User: What surface does this nanobody cover on its target, an HMA domain-containing protein from Sulfolobaceae?

Target: MQEISFKVSGIYCENCVRKVYKALSTLKGVTDIQIIPNFNEEYAEVRLKCERKIPKEEIEDVISEVSQETPYHEYKVIWVKRRLLFS

Starting binder: QVQLVESGGGLVQAGGSLRLSCAASGSIYIFPYMGWYRQAPGKQRELVAAIDLLGGTDYADSVKGRFTISRGNAKNTVYLQMNSLSVEDTAVYYCAARATGNLDITLRGVEYDYWGQGTQVTVSS

Here is the predicted structure of the unmutated complex.
């Protein structure tokens, strides 16, 4: 099992989180999704638990698709090199 | 320190309606699962209704068609609309929430991390 952490920009309300959650739930092998929004800074921190190593491109693709489907929203994956805020 | 605060309980006549509200404070998470449980005197706590972020809902058989769970616009807010109440609905109602979305479990099988202190609902005949 693998854990993957990243940020998603463009997240300023709970509806944004719902759309991102739905998109991430379509990734094969994802078993658990945890999201910490920071609406003031317009991003969310995401942690996935996965049964397989998911290519970063695959994650970027599902987020890009939901971004294109959501008027007035631009969601982008931001890969971070430092530990995200998860307990 | 996460706190779930229920409101909207009270005394109501049989056949009447109540709407319960639950709001979370102190949470850094968006809760993918939230639900309502109830416990009548001398009975075990039982699931009433559950809701997820994907639009899924589930209900105890005893309340199906009479109760409706929904999410509010505010972060981590859930409601329970209770219609056609009967004396058998008298209980303390608890709000519950889970911080992570385990995609392998059903709504009936969700284990909740956080619980409210409860709000009393009393239905008089």
């Amino acid at each position: 099992m693998q854990e993957i952490s990243f940020k998603v920009s463009g997240i300023y309300c709970e509806n944004c989180v719902r759309k991102v959650y739905k998109a991430l739930s379509t990734l094969k092998g994802v078993t658990d999704i945890q999201i910490i929004p920071n609406f003031n800074e317009e991003y969310a921190e995401v942690r996935l638990k996965c049964e397989r190593k998911i290519p970063k491109e695959e994650i970027e693709d599902v987020i890009s698709e939901v971004s294109q489907e959501t008027p007035y929203h631009e969601y982008k994956v931001i890969w971070v090199k430092r530990r995200l805020l998860f307990s | 320190q996460v706190q779930l605060v229920e409101s909207g309980g009270g005394l109501v006549q049989a056949g009447g309606s109540l709407r319960l509200s639950c709001a979370a404070s102190g949470s850094i998470y968006i809760f993918p699962y939230m639900g309502w449980y109830r416990q009548a005197p001398g009975k075990q706590r039982e699931l009433v209704a559950a809701i997820d972020l994907l639009g899924g809902t589930d209900y105890a058989d005893s309340v199906k068609g009479r109760f409706t769970i929904s999410r509010g616009n505010a972060k981590n807010t859930v409601y329970l609309q209770m219609n056609s109440l009967s004396v058998e609905d008298t209980a303390v109602y608890y709000c519950a929430a889970r911080a992570t979305g385990n995609l392998d479990i059903t709504l009936r099988g969700v284990e909740y991390d956080y619980w409210g202190q409860g709000t009393q609902v009393t239905v008089s005949s």

Expert: It covers one face of a target helix, from E14 to S25, and the neighbouring strand, T31 to P37. CDR2 lies against the helix, CDR3 follows the strand, and CDR1 reaches both. Numbering is sequential along each chain rather than by an antibody scheme. All structures and outcomes here are computed by a model, with nothing measured.

User: The first step is D104R. Binder D104 touches target T31, near the similarly charged E51. What happens?

Expert: It underperforms the start in silico by a wide margin, with no reliable placement on the target. Arginine looks like a natural partner for glutamate, but that pairing is apparently not enough in this loop.

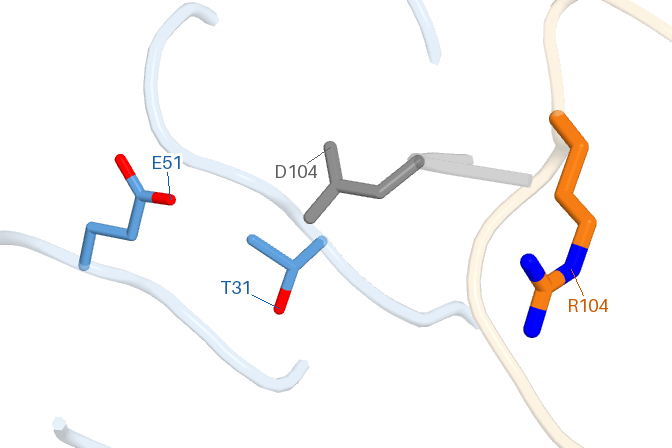
D104R overlaid on the earlier pose near target T31 and E51, with the old side chain gray, the new one orange and target residues blue. Each close-up shows one of several predicted models, with close polar atoms joined by dashes; the discussion ignores those that don't recur across predictions.

User: What about T100H? Binder T100 rests against target Q34.

Expert: The two designs perform about equally in silico, so T100 stays. Histidine hydrogen-bonds to target Q34, while binder G101 loses its backbone bond to target I33. The gain and loss may cancel.

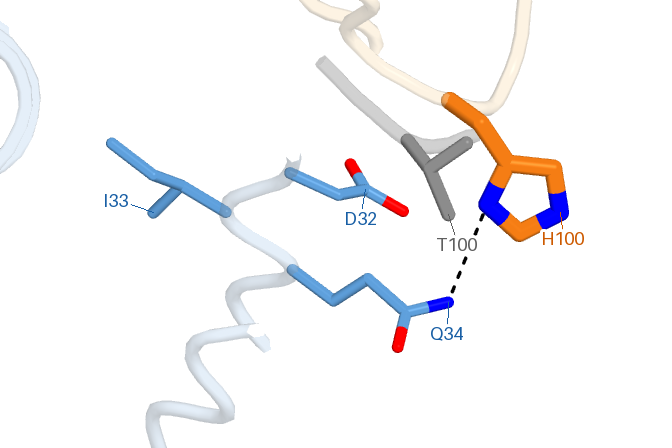
T100H beside target D32, I33 and Q34.

User: And I28W/G101H? Binder I28 touches target I36, and G101 bonds through its backbone to target D32 and I33.

Expert: This pair greatly underperforms in silico, leaving the binding geometry uncertain. Either bulky ring could crowd the strand, but their effects cannot be separated.

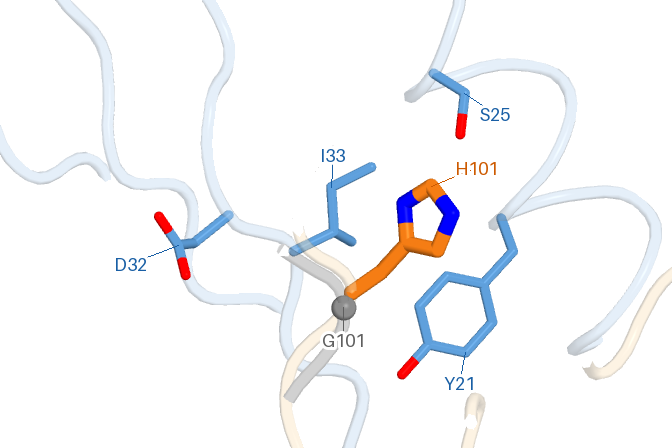
G101H near target Y21, S25, D32 and I33.

User: L54N changes a CDR2 leucine lying against target Y21 and K22. How does it fare?

Expert: In silico it falls far below the start, and no dependable complex emerges. A polar amide probably suits the tyrosine ring and lysine's carbon chain poorly.

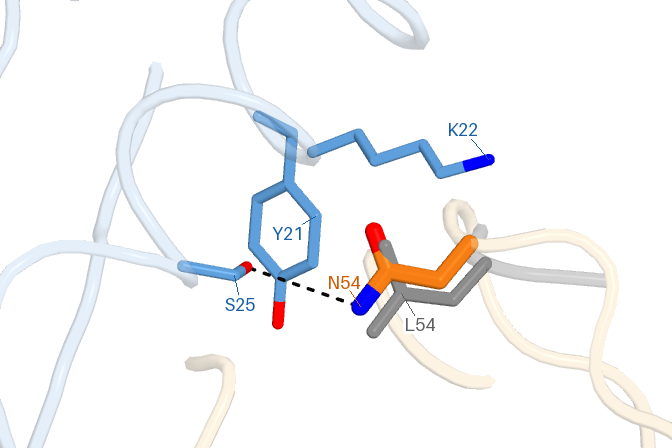
L54N beside target Y21, K22 and S25.

User: L54P/A99S replaces that leucine again, plus an alanine that grazes target Q34.

Expert: The computed result is roughly a tie, and neither swap is kept. Binder S99 has no lasting contact, while P54 still meets target Y21 and K22. That suggests nonpolar character matters more than exact shape at position 54.

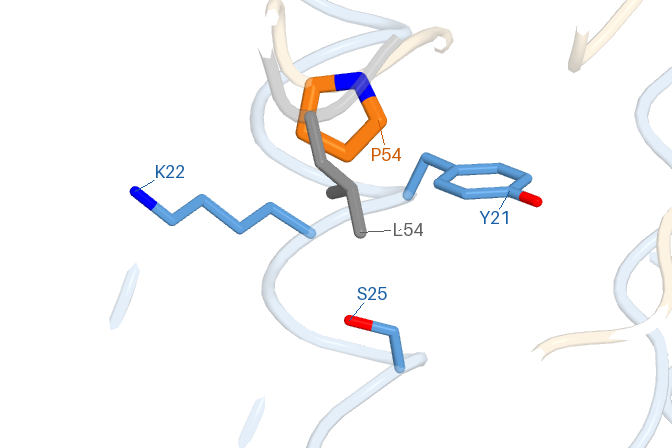
L54P beside target Y21, K22 and S25.

User: What does A99Q alone do to that alanine near target Q34?

Expert: It outperforms the start in silico and becomes the best design so far. Binder Q99 finds no stable partner, though N73 gains a backbone bond to target E14 and binder T100 leaves target Q34. These contacts do not clearly explain the gain.

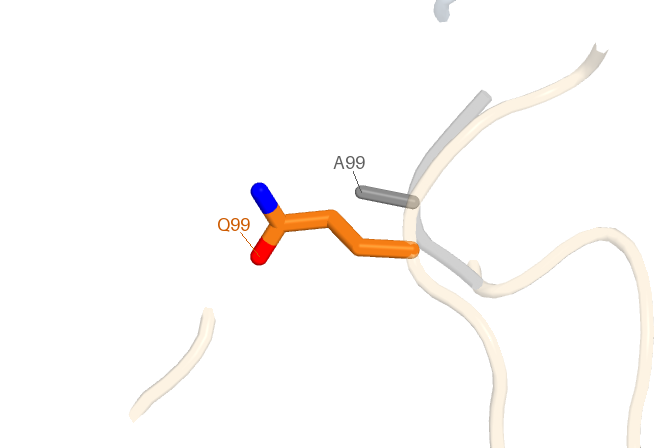
A99Q, with no target residue close enough to draw.

User: Next is G101Y/L103I. Binder G101 now bonds to target Y21, D32 and I33, while L103 nestles among target Y21, S25, V30, T31 and I33.

Expert: It heavily underperforms the A99Q design in silico. The tyrosine leans on target Y21 and I33 without glycine's backbone bonds, and the isoleucine retains only target T31. Either loss could loosen CDR3.

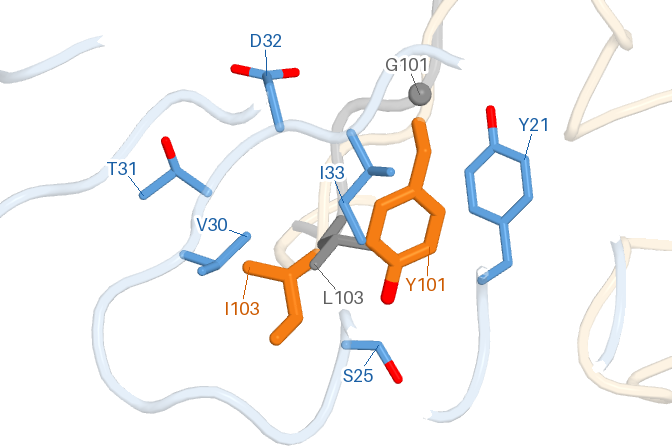
G101Y/L103I among target Y21, S25 and V30 to I33.

User: How about Y29F/P32F/G101S/E111K? Besides that glycine, it changes binder Y29, on target Q34, I36 and F86; binder P32, on target Y21; and binder E111, which has no regular partner.

Expert: The set underperforms sharply in silico. Binder F32 still meets target Y21 and S101 bonds to target I33, but F29 only skims the strand, and binder I30 loses its backbone bond to target I35. A displaced CDR1 may contribute.

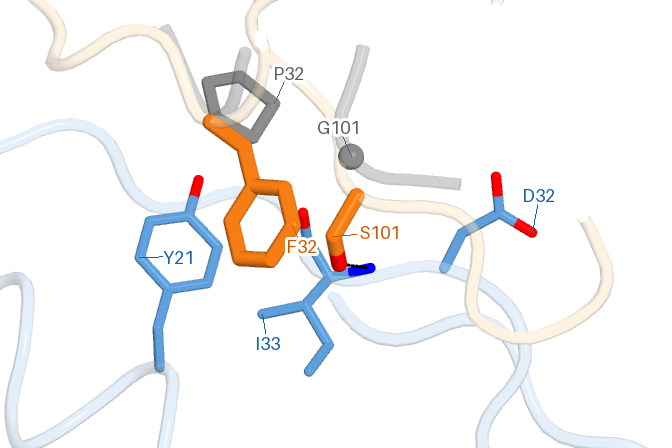
G101S and P32F near target Y21, D32 and I33.

User: And L53F/L54S/G101D/N102P? The leucines cover target R18, Y21 and K22, and binder G101 and N102 both bond to target D32.

Expert: In silico it trails the best design so far by a long way, with no trustworthy arrangement. Serine removes nonpolar surface and proline removes a backbone hydrogen-bond donor, but no single cause is isolated.

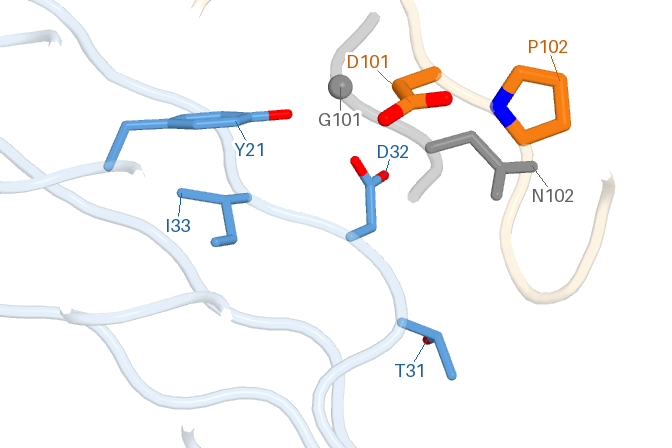
G101D/N102P overlaid on the earlier pose near target Y21, T31, D32 and I33.

User: L103P/D104R changes the leucine nestled between the target's helix and strand, and an aspartate now without a steady partner.

Expert: Together they outperform the A99Q design in silico, and both carry forward. Binder P103 sits against target S25, V30, T31 and I33, and R104 forms a salt bridge with target E51. Since D104R alone did badly, proline's rigidity or the earlier A99Q may help the loop accommodate arginine.

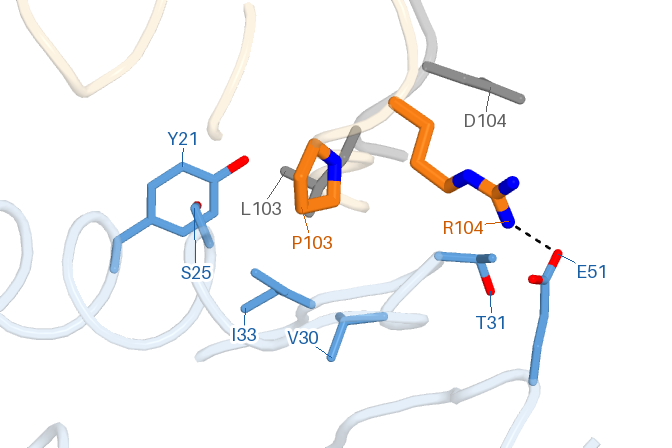
L103P/D104R with target Y21, S25, V30, T31, I33 and E51.

User: N102A/P103H replaces that proline and an asparagine that touches target T31 and bonds to its backbone. What follows?

Expert: The variant strongly underperforms in silico. Both new residues merely brush the target, and the salt bridge disappears, suggesting that the loop no longer fits closely.

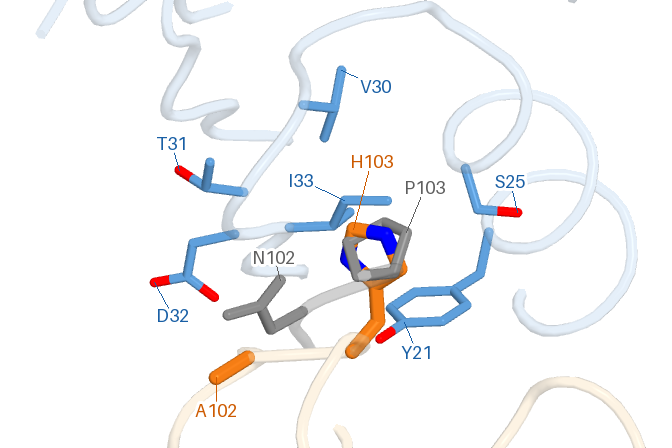
N102A/P103H near target Y21, S25 and V30 to I33.

User: What of Y29Q/L53E? Binder Y29 covers target Q34 and I36, and L53 covers target R18 and Y21.

Expert: It underperforms severely in silico, and its position is unresolved. Glutamate might pair with target R18, but losing two large packing groups plausibly costs more.

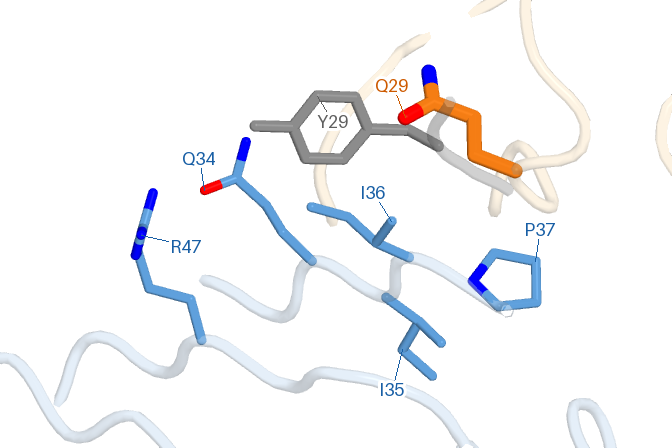
Y29Q overlaid on the earlier pose near target Q34 to P37 and R47.

User: Consider I30L/L53I/G101N/P103D. Binder I30 touches target V17 and P37 and bonds to the I35 backbone. The other three contact target residues including Y21 and I33.

Expert: This also greatly underperforms in silico and yields no convincing complex. Placing a charge on a largely nonpolar patch or losing glycine's flexibility could be responsible, as could the altered branching.

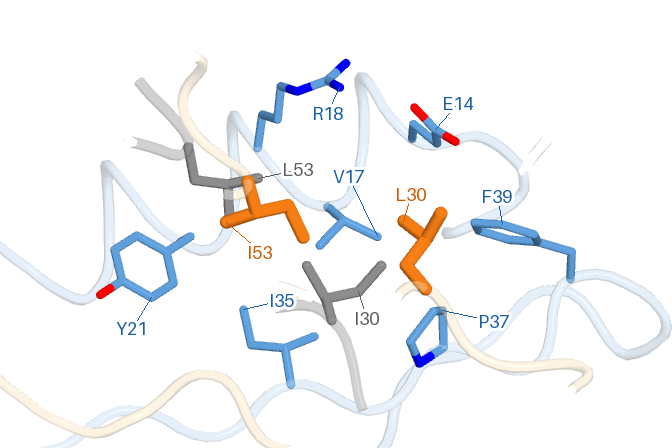
I30L/L53I near target V17, R18, Y21, I35 and P37.

User: What happens with N102S alone, at the asparagine bonded to the backbone of target T31?

Expert: That one swap underperforms by a large margin in silico. Serine makes only glancing contacts, and binder G101 and P103 both lose hold of target I33. Asparagine's longer amide probably helps seat its neighbours.

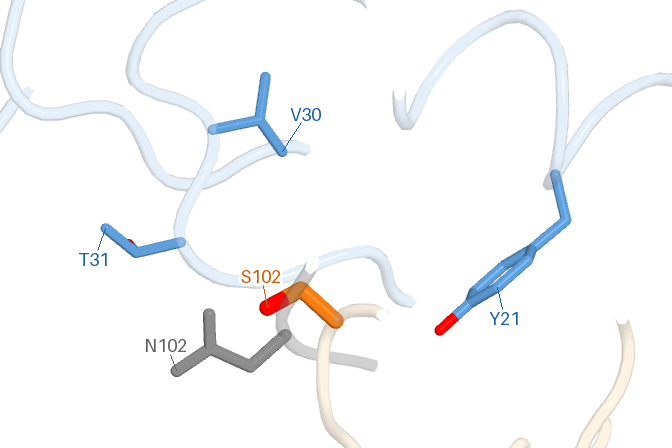
N102S beside target Y21, V30 and T31.

User: And Y29K/L53G/T100V/P103S? Binder Y29 and T100 lie on the target's strand, L53 on its helix, and P103 between them.

Expert: In silico it lands far behind the best design so far, without a reliable binding mode. Stripping nonpolar contact from all three loops is a likely reason.

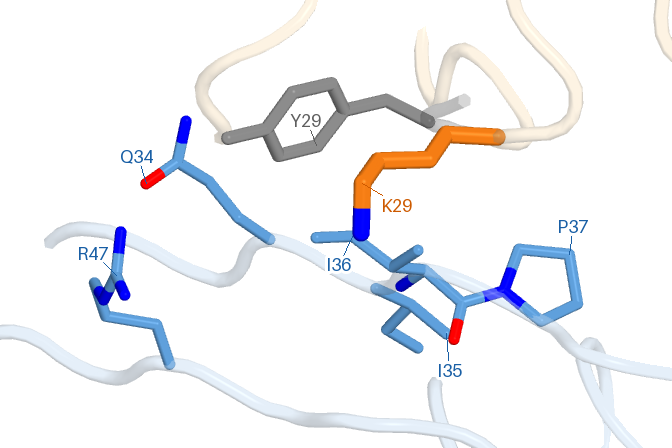
Y29K overlaid on the earlier pose near target Q34 to P37 and R47.

User: How does I30V/G56S/Q99S/I105E do? Binder I30 touches target V17 and P37, Q99 grazes target I33 and Q34, and the other two lack persistent contacts.

Expert: It outperforms the best design so far in silico, and all four swaps are kept. Binder V30 preserves isoleucine's contacts, and S99 hydrogen-bonds to target Q34. In the framework, G72 gains a backbone bond to target R18, and K75 meets target F39. These additions may help, though no swap can be credited alone.

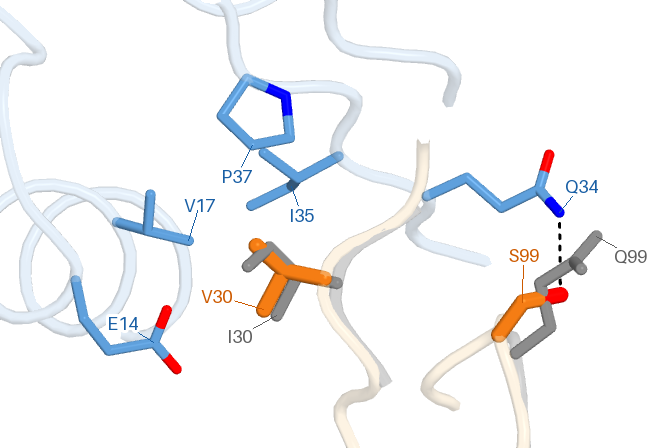
I30V/Q99S with target E14, V17, Q34, I35 and P37.

User: Which design is best overall?

Expert: The one carrying I30V/G56S/A99S/L103P/D104R/I105E, which far outperforms the start in silico and has a confidently predicted interface.

Final binder: QVQLVESGGGLVQAGGSLRLSCAASGSIYVFPYMGWYRQAPGKQRELVAAIDLLGSTDYADSVKGRFTISRGNAKNTVYLQMNSLSVEDTAVYYCAARSTGNPRETLRGVEYDYWGQGTQVTVSS

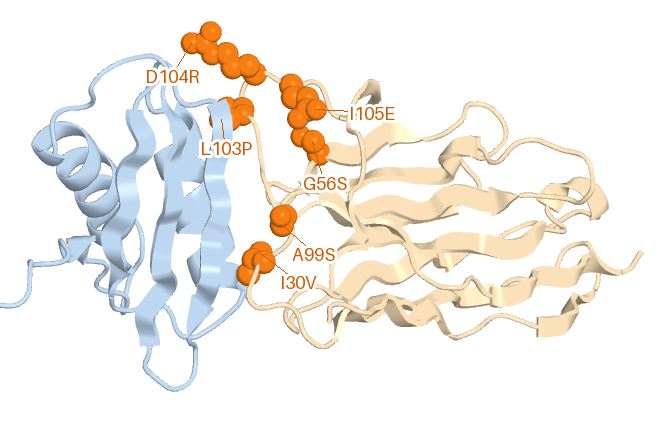
The final complex, with the target pale blue, the binder pale orange and side chains that differ from the start as orange spheres.

User: So what does this target want from a binder?

Expert: The predictions favor nonpolar cover for the helix around target Y21, supplied by binder P32, L53 and L54, with framework R71 pairing with target E14. In CDR1, they favor I28 and an aromatic Y29 over target I36, and valine or isoleucine at binder position 30, whose backbone bonds to target I35.

Along the strand, they favor a closely fitted CDR3: a small polar S99, glycine at 101, asparagine at 102 and a compact, nonpolar P103. Binder R104 depends on context, and its salt bridge is not among the final design's steady contacts.

They argue against polar replacements for the packing residues and against shortening binder N102. Replacing binder G101 also looks risky, although every such swap comes bundled with others.